User: My target is a CHAP domain-containing protein from Gordonia, possibly just one domain of it, and my binder is an 81-residue minibinder.

Target: MQRARVVDVVREQYEHNPAGTTYSQGVTEPRCADFVSWTMREAGVPLRNPNSGSWRIPGVATLTDHLRDVGRLRPATYRPTPGDIVLYDKPSPMGQHTNVVVAVAGDEITTVGGNERDGVTLRTYRQGSDPGIIGYGVLVD

Starting binder: MSRKRFRVRFGGGSFELDESTISFFIRLFESSDDLSDEERRALRRFKRYHRKARRVDSEEADVRVPRSAIRAVWDVILRSQ

Computed backbone of the complex, before any changes:
Amino acid sequence: MQRARVVDVVREQYEHNPAGTTYSQGVTEPRCADFVSWTMREAGVPLRNPNSGSWRIPGVATLTDHLRDVGRLRPATYRPTPGDIVLYDKPSPMGQHTNVVVAVAGDEITTVGGNERDGVTLRTYRQGSDPGIIGYGVLVD
Amino acid sequence: MSRKRFRVRFGGGSFELDESTISFFIRLFESSDDLSDEERRALRRFKRYHRKARRVDSEEADVRVPRSAIRAVWDVILRSQ
Repeated sequence: MQRARVVDVVREQYEHNPAGTTYSQGVTEPRCADFVSWTMREAGVPLRNPNSGSWRIPGVATLTDHLRDVGRLRPATYRPTPGDIVLYDKPSPMGQHTNVVVAVAGDEITTVGGNERDGVTLRTYRQGSDPGIIGYGVLVD
Repeated sequence: MSRKRFRVRFGGGSFELDESTISFFIRLFESSDDLSDEERRALRRFKRYHRKARRVDSEEADVRVPRSAIRAVWDVILRSQ
């Protein structure tokens, strides 16, 4: 299943914790959207950057706008499933950011993302606790 | 002074988890029917880590968790997909 493949790619990266430049073709910042782009390509469902045509969408704002334009951005009230991504902006403590949902139970989600505390990190929180969540990207069906 | 932001980790080490993540993993294990011996061992360890995390005074602090416990979590996560 494509969602399970996305989650497995994320697991592999979390366990290896590679340098953030792995996802950015050597560029250090910003890298959270690079992690998402890279993960989707490795899972066999690459994104398409609307500006370059490449699999790599390195900017969170560009990624958010793209998902909105193609009808894949769900509102913050949506209940995500593993393989979806989260899109953050101010006033989130994450700032302008994106990461991958890997598990959901009740109102709690677990995410893994790049460029989090010097690497690939895992976090769990309640969906409603972050007022800066713009919404969720449904990148596979 | 800021330290280097990027790291590569090989061959093990530990992972830092907050209390809510540890609590979620405990619930994940407890909702699973057929835990292996390794997974039951990991569940017991996560309960200990959870007690440690709850004792941390006044601040949200991450608890270090060994790779073997993290692998057990991922085995359960991927099995439930």

What is the site like?

Model: It combines a helical stretch of the target, from R3 to E15, with strands that include V102 to A105, E108 to T110 and T121 to R126, plus nearby loops. Hydrophobic side chains lie among charged and polar ones. All structures and binding outcomes here are predictions from modeled interfaces, not measurements.

User: What happens with L78→M and Q81→R?

Model: The pair ranks worse, so the starting binder remains the current lead. These mutations lie in the binder's third helix and at its tail. The model cannot place either design reliably on the target, so contacts offer no explanation.

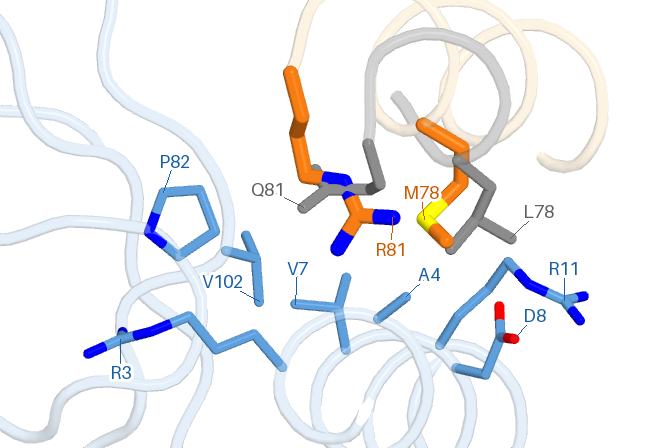
L78→M and Q81→R with target V7, D8 and P82, showing old side chains in gray, new ones in orange and target residues in blue. Each close-up shows one of several predicted models, with close polar atoms joined by dashes; the discussion ignores those that don't recur across predictions.

User: And G13→R?

Model: Predicted binding is stronger, and this becomes the current lead. The binder now has a credible pose, with its loop residue R13 against target P18 and A19. Replacing glycine adds a side chain and restricts the backbone, and either could help.

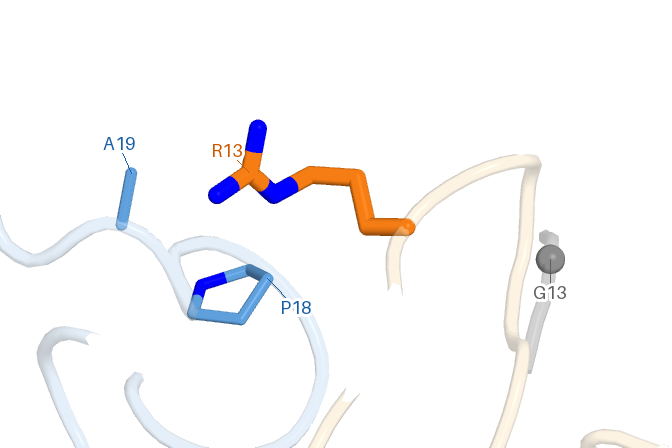
G13→R with target P18 and A19, the old binder overlaid on the new pose.

User: What does F24→A do in the first helix?

Model: It is predicted to be deleterious and is dropped. The binder's F24 covers target A103, T110 and T124, whereas alanine touches E108 and T124. Binder W74 and I77 gain contacts elsewhere, but these apparently cannot replace a broad ring lying across the strands.

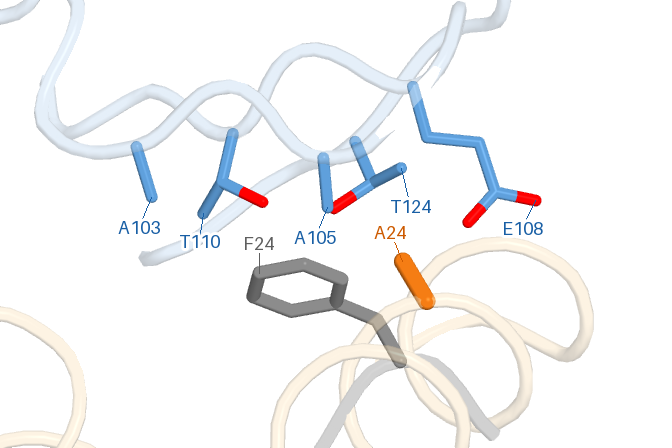
F24→A with target A103, E108, T110 and T124.

User: How about F15→R, R71→K and V73→A together?

Model: This step ranks better, and all three carry forward. In the binder's first strand, F15 simply rests against target Y14. Arginine keeps that contact, reaches target N17 and hydrogen-bonds to the backbone of target Y14 and V120. Binder T21 also gains a hydrogen bond to target T124.

In the binder's third helix, position 71 only grazes target E15 and position 73 makes no lasting contact, before or after. R15 is the likeliest contributor, but this step cannot isolate it.

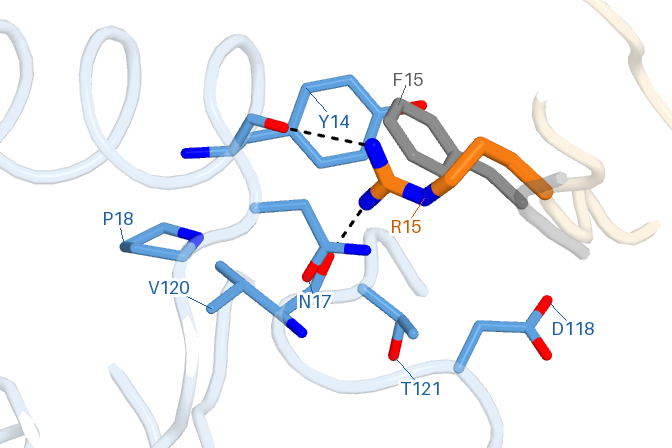
F15→R with target Y14, N17 and V120.

User: What about S20→R?

Model: It is predicted to be neutral, so the current lead stands. Like serine, this first-helix arginine touches target T124. It adds a salt bridge to target E108 but also approaches the positive target R126, so attraction and repulsion may cancel.

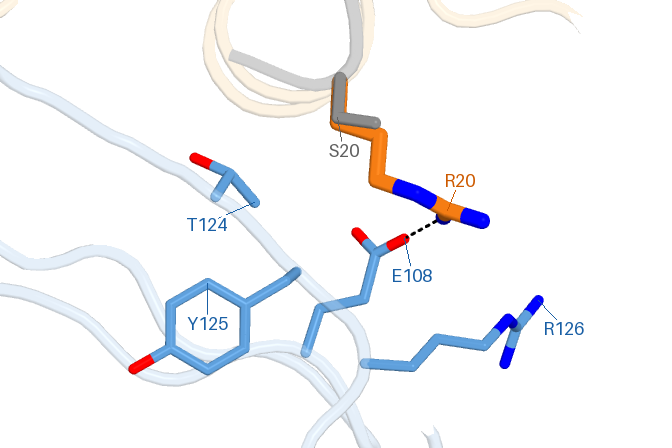
S20→R with target E108, T124 and R126.

User: Does R54→E change anything?

Model: The ranking is about the same, and the mutation is not kept. Neither side chain at this second-helix position holds a target contact. Binder Q81 loses a hydrogen bond to the backbone of target V102, with no evident cost.

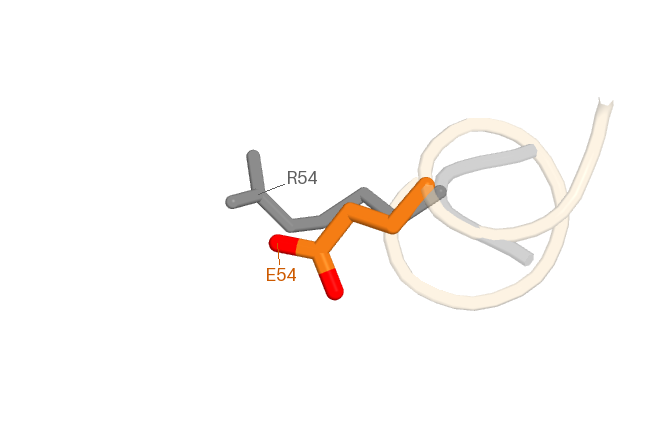
R54→E, with no target residue near enough to draw.

User: Suppose S20→R is combined with Q81→V?

Model: Predicted affinity rises, and both join the current lead. At the binder's tail, Q81 touches target P82 and hydrogen-bonds to the backbone of target V102. Valine gives up that bond but nestles among target R3, A4, V7 and P82, a patch with plenty of nonpolar surface. Binder R20 bridges to target E108 and lies along T124 and Y125.

Since S20→R alone is neutral, valine probably makes the difference, though the two may cooperate.

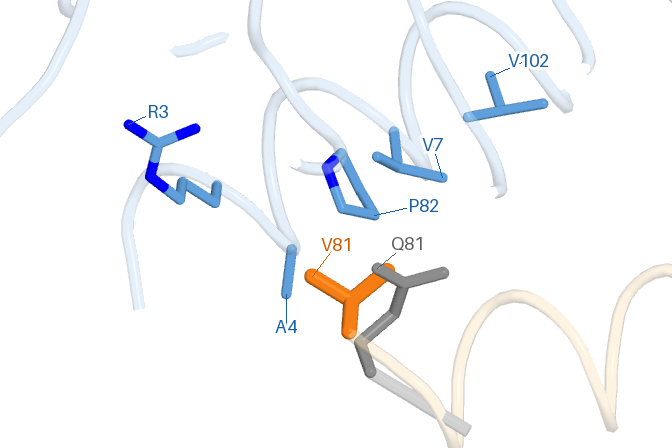
Q81→V with target R3, A4, V7 and P82.

User: What do L17→F and T21→H give?

Model: By the model, this binder is far less likely to bind, and both are discarded. Binder strand residue 17 leaves target L122 for Y14. In the first helix, T21 hydrogen-bonds to target T124, including its backbone, while histidine bonds to the backbone of target L122 and presses against L122 through T124.

Binder R20 also loses its salt bridge to target E108. The larger rings may disturb a close fit, but their effects cannot be separated.

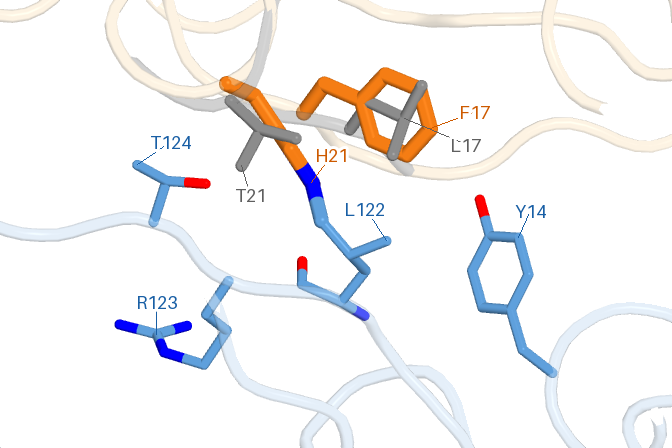
T21→H and L17→F with target Y14, L122, R123 and T124.

User: And R20→Y, F25→S and L78→M?

Model: They rank far worse and are not adopted. In the current lead, binder R20 pairs with target E108, F25 brushes target L122, and L78 sits against target V7 and D8. The variant has no dependable pose to compare. Losing a charge pair and a hydrophobic ring could both matter, but no single mutation can be blamed.

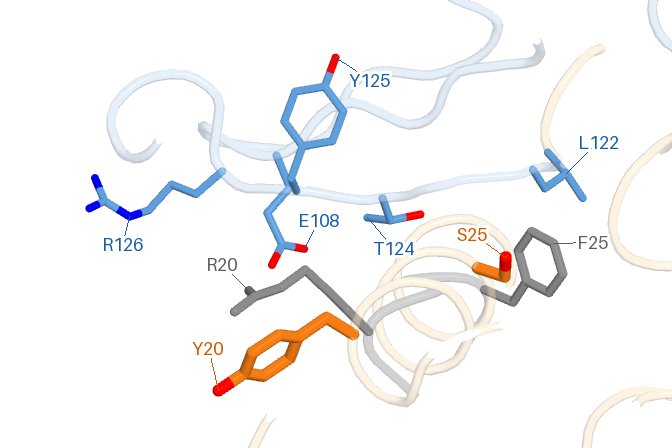
R20→Y and F25→S with target E108, L122 and T124, the variant overlaid on the earlier pose.

User: How does F6→I fare?

Model: It is predicted to be beneficial and enters the current lead. Neither residue at this loop position engages the target, so the effect is presumably indirect. Binder F25 settles against target L122, R67 bonds to the backbone of target E15, and R5 moves away from the like-charged target R117.

Other shifts look unfavorable: binder E16 nears target D118, and T21 loses its bond to the backbone of target T124. The contacts do not clearly explain the gain.

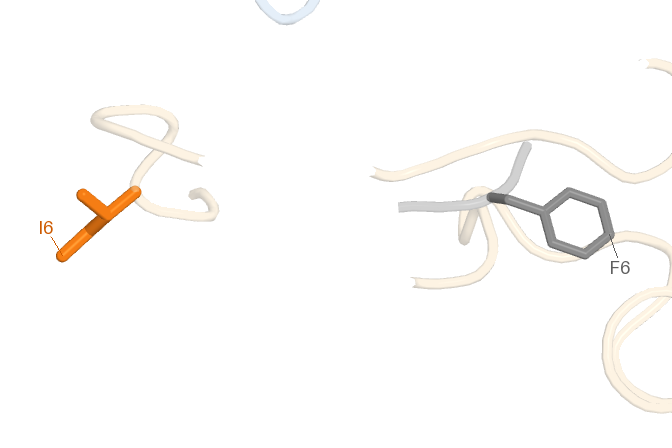
F6→I, the old binder overlaid on the new pose, with no target residue near enough to draw.

User: What about R9→V in that loop?

Model: Predicted binding is essentially unchanged, and R9 stays. Neither side chain has a lasting target contact, which may be why the charge is dispensable.

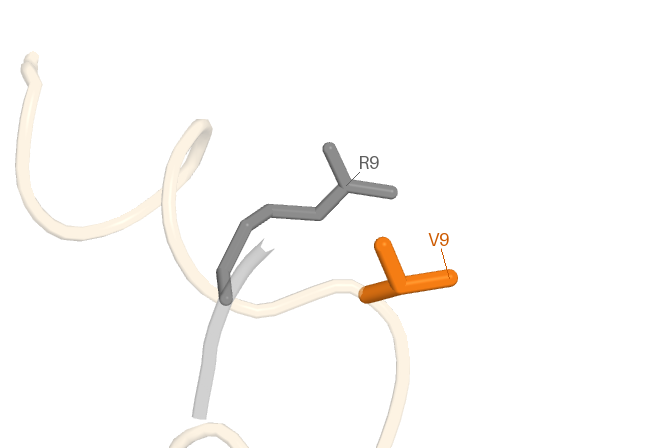
R9→V, the old binder overlaid on the new pose, with no target residue close by.

User: And R51→E?

Model: This ranks about level with the current lead, which is retained. The second-helix position makes no persistent target contact with either charge.

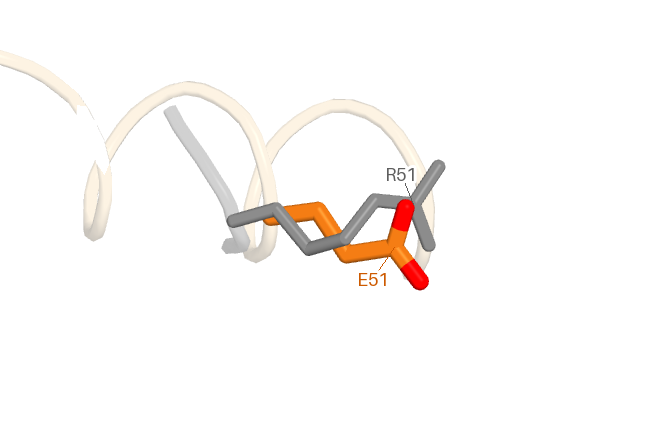
R51→E, with no target residue in drawing range.

User: What comes of L28→V?

Model: Predicted affinity falls, so leucine stays. Neither residue at this first-helix position holds onto the target, yet binder L17 loses target L122 and binder I70 loses target Y14, while F24 picks up target I109. Valine is shorter and less suited to helices, so it may alter the fold supporting those contacts.

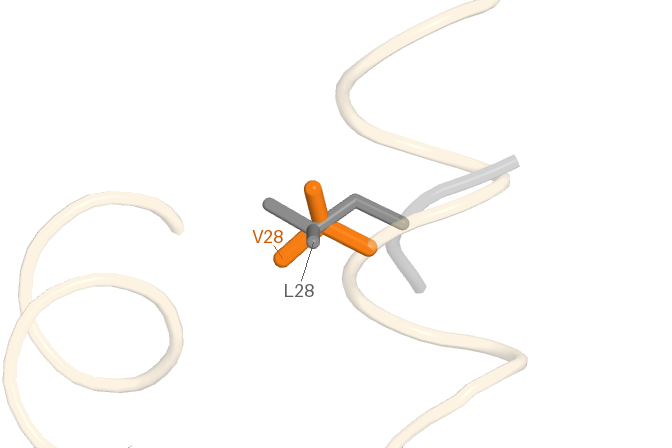
L28→V, with no target residue near enough to show.

User: What happens with W74→Y?

Model: Predicted binding is far weaker, and the mutation is rejected. From the binder's third helix, tryptophan spans target R11, Y14, V102, V112 and L122, linking the target's helix and strands. Tyrosine keeps only R11 and L122.

Binder L17 and V81 also lose target L122 and V7, respectively, although R67 gains a salt bridge to target E15. The smaller, more polar ring probably underfills this largely hydrophobic pocket.

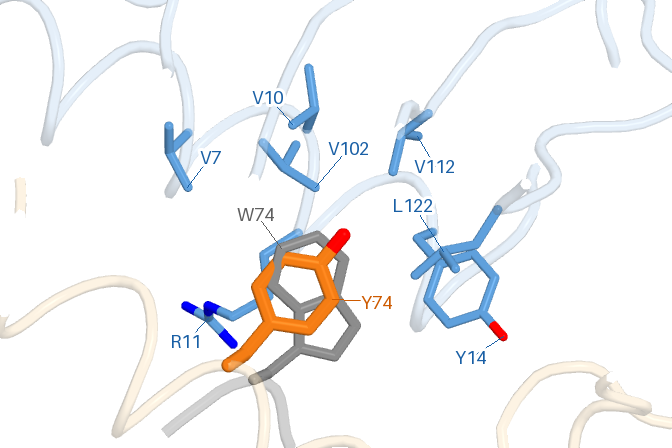
W74→Y with target R11, Y14, V102, V112 and L122.

User: How do R15→K, L17→M and R67→H do?

Model: The combination ranks worse, leaving the current lead in place. Binder K15 keeps the hydrogen bond to the backbone of target Y14 but loses the one to V120, perhaps because lysine lacks arginine's branched array of donors. Binder M17 gives up target L122 and only skims Y14.

In the third helix, H67 lacks the bond that R67 makes to the backbone of target E15. Any of these losses could contribute.

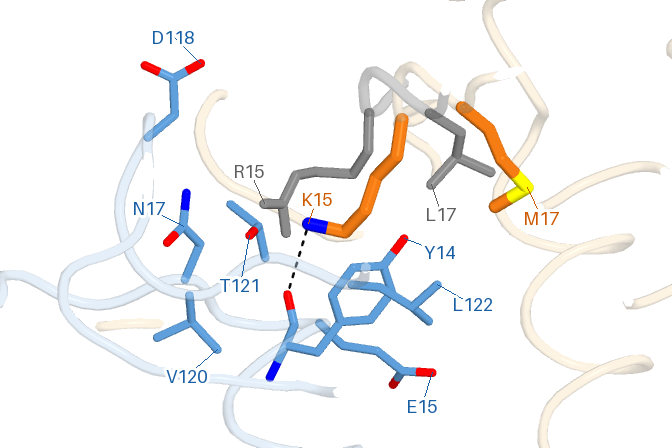
R15→K and L17→M with target Y14, E15, V120 and L122.

User: What about I22→V, H50→R and I70→T?

Model: This binder is less likely to bind, by the model, and none of the three is kept. Binder positions 22 and 50, in the first and second helices, have no stable target contact either way. In the third helix, I70 leans against target Y14, which the smaller, polar threonine hardly reaches. That is a plausible cause, though the other mutations could act through the fold.

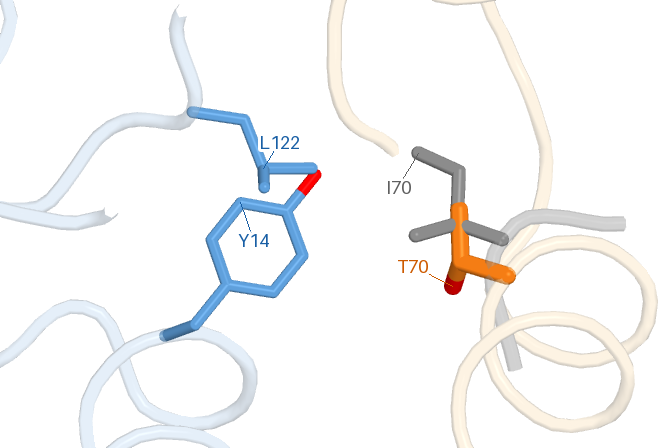
I70→T with target Y14 and L122.

User: Does F10→V matter?

Model: It is predicted to be neutral, so F10 remains. This loop position has no regular target contact with either residue, and binder R20 slips off target Y125 without apparent penalty.

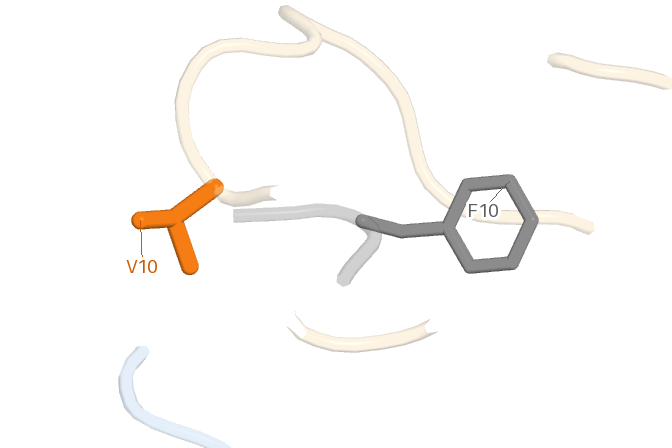
F10→V, the old binder overlaid on the new pose, with no target residue nearby.

User: And F29→M?

Model: Predicted affinity holds about steady, and the current lead is unchanged. Neither residue at this first-helix position engages the target, and methionine preserves the hydrophobic character.

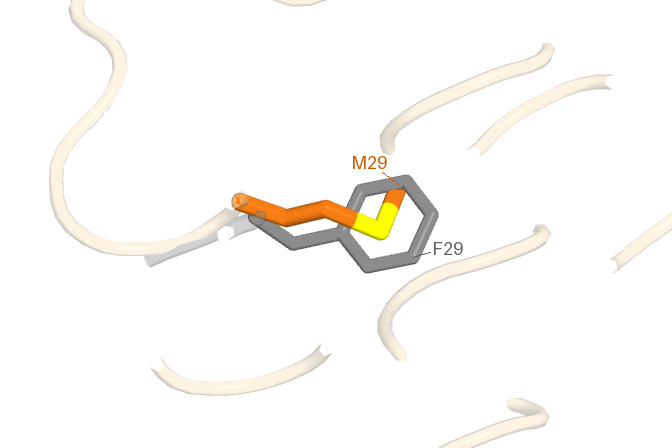
F29→M, with no target residue close enough to draw.

User: What does R15→E do?

Model: It ranks worse, so arginine stays. Binder R15 hydrogen-bonds to the backbone of target Y14 and V120 and touches N17, whereas glutamate merely grazes Y14. Binder W74 also loses target L122. A carboxylate cannot donate hydrogen bonds to backbone carbonyls, which likely explains the decline and supports a direct role for R15.

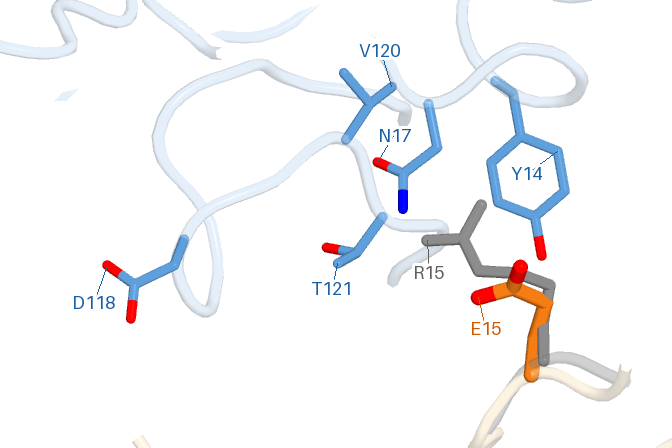
R15→E with target Y14, N17 and V120.

User: Which design is best overall?

Model: The one reached with F6→I, which also carries G13→R, F15→R, S20→R, R71→K, V73→A and Q81→V. It ranks far better than the start and has a confidently predicted interface.

Final binder: MSRKRIRVRFGGRSRELDERTISFFIRLFESSDDLSDEERRALRRFKRYHRKARRVDSEEADVRVPRSAIKAAWDVILRSV

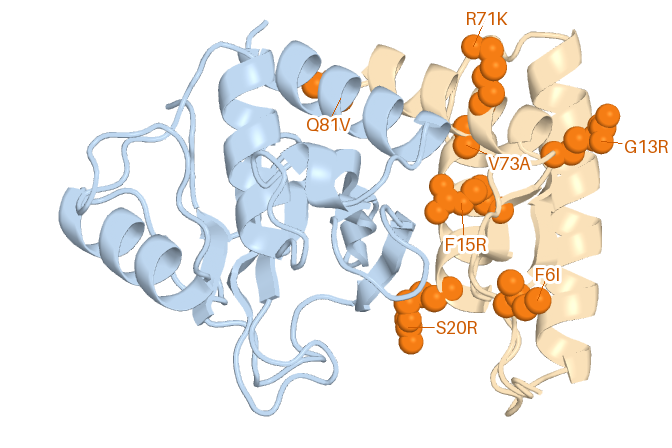
The final complex, with the target pale blue, the binder pale orange and side chains that differ from the start as orange spheres.

User: So what does this target want from a binder?

Model: The predictions favor two large aromatic anchors: binder W74 in the pocket between target R11, Y14, V102, V112 and L122, and binder F24 across the strands around target A103, T110 and T124. They also favor arginine at binder position 15, bonding to the backbone of target Y14 and V120.

Evidence for the surrounding positions is less direct, coming from combined mutations. It favors binder L17 against target L122, I70 against target Y14, and a compact hydrophobic V81 near target V7 and P82. Binder T21 supplies a small hydrogen-bonding partner for target T124, and R20 pairs with target E108, though that arginine brings no predicted gain alone.

The predictions argue against shrinking either anchor, making binder position 15 acidic, or enlarging 17 and 21 together. Away from the interface, the charge changes tried make little difference, but hydrophobic residues can matter, with isoleucine favored at binder position 6 and leucine at 28.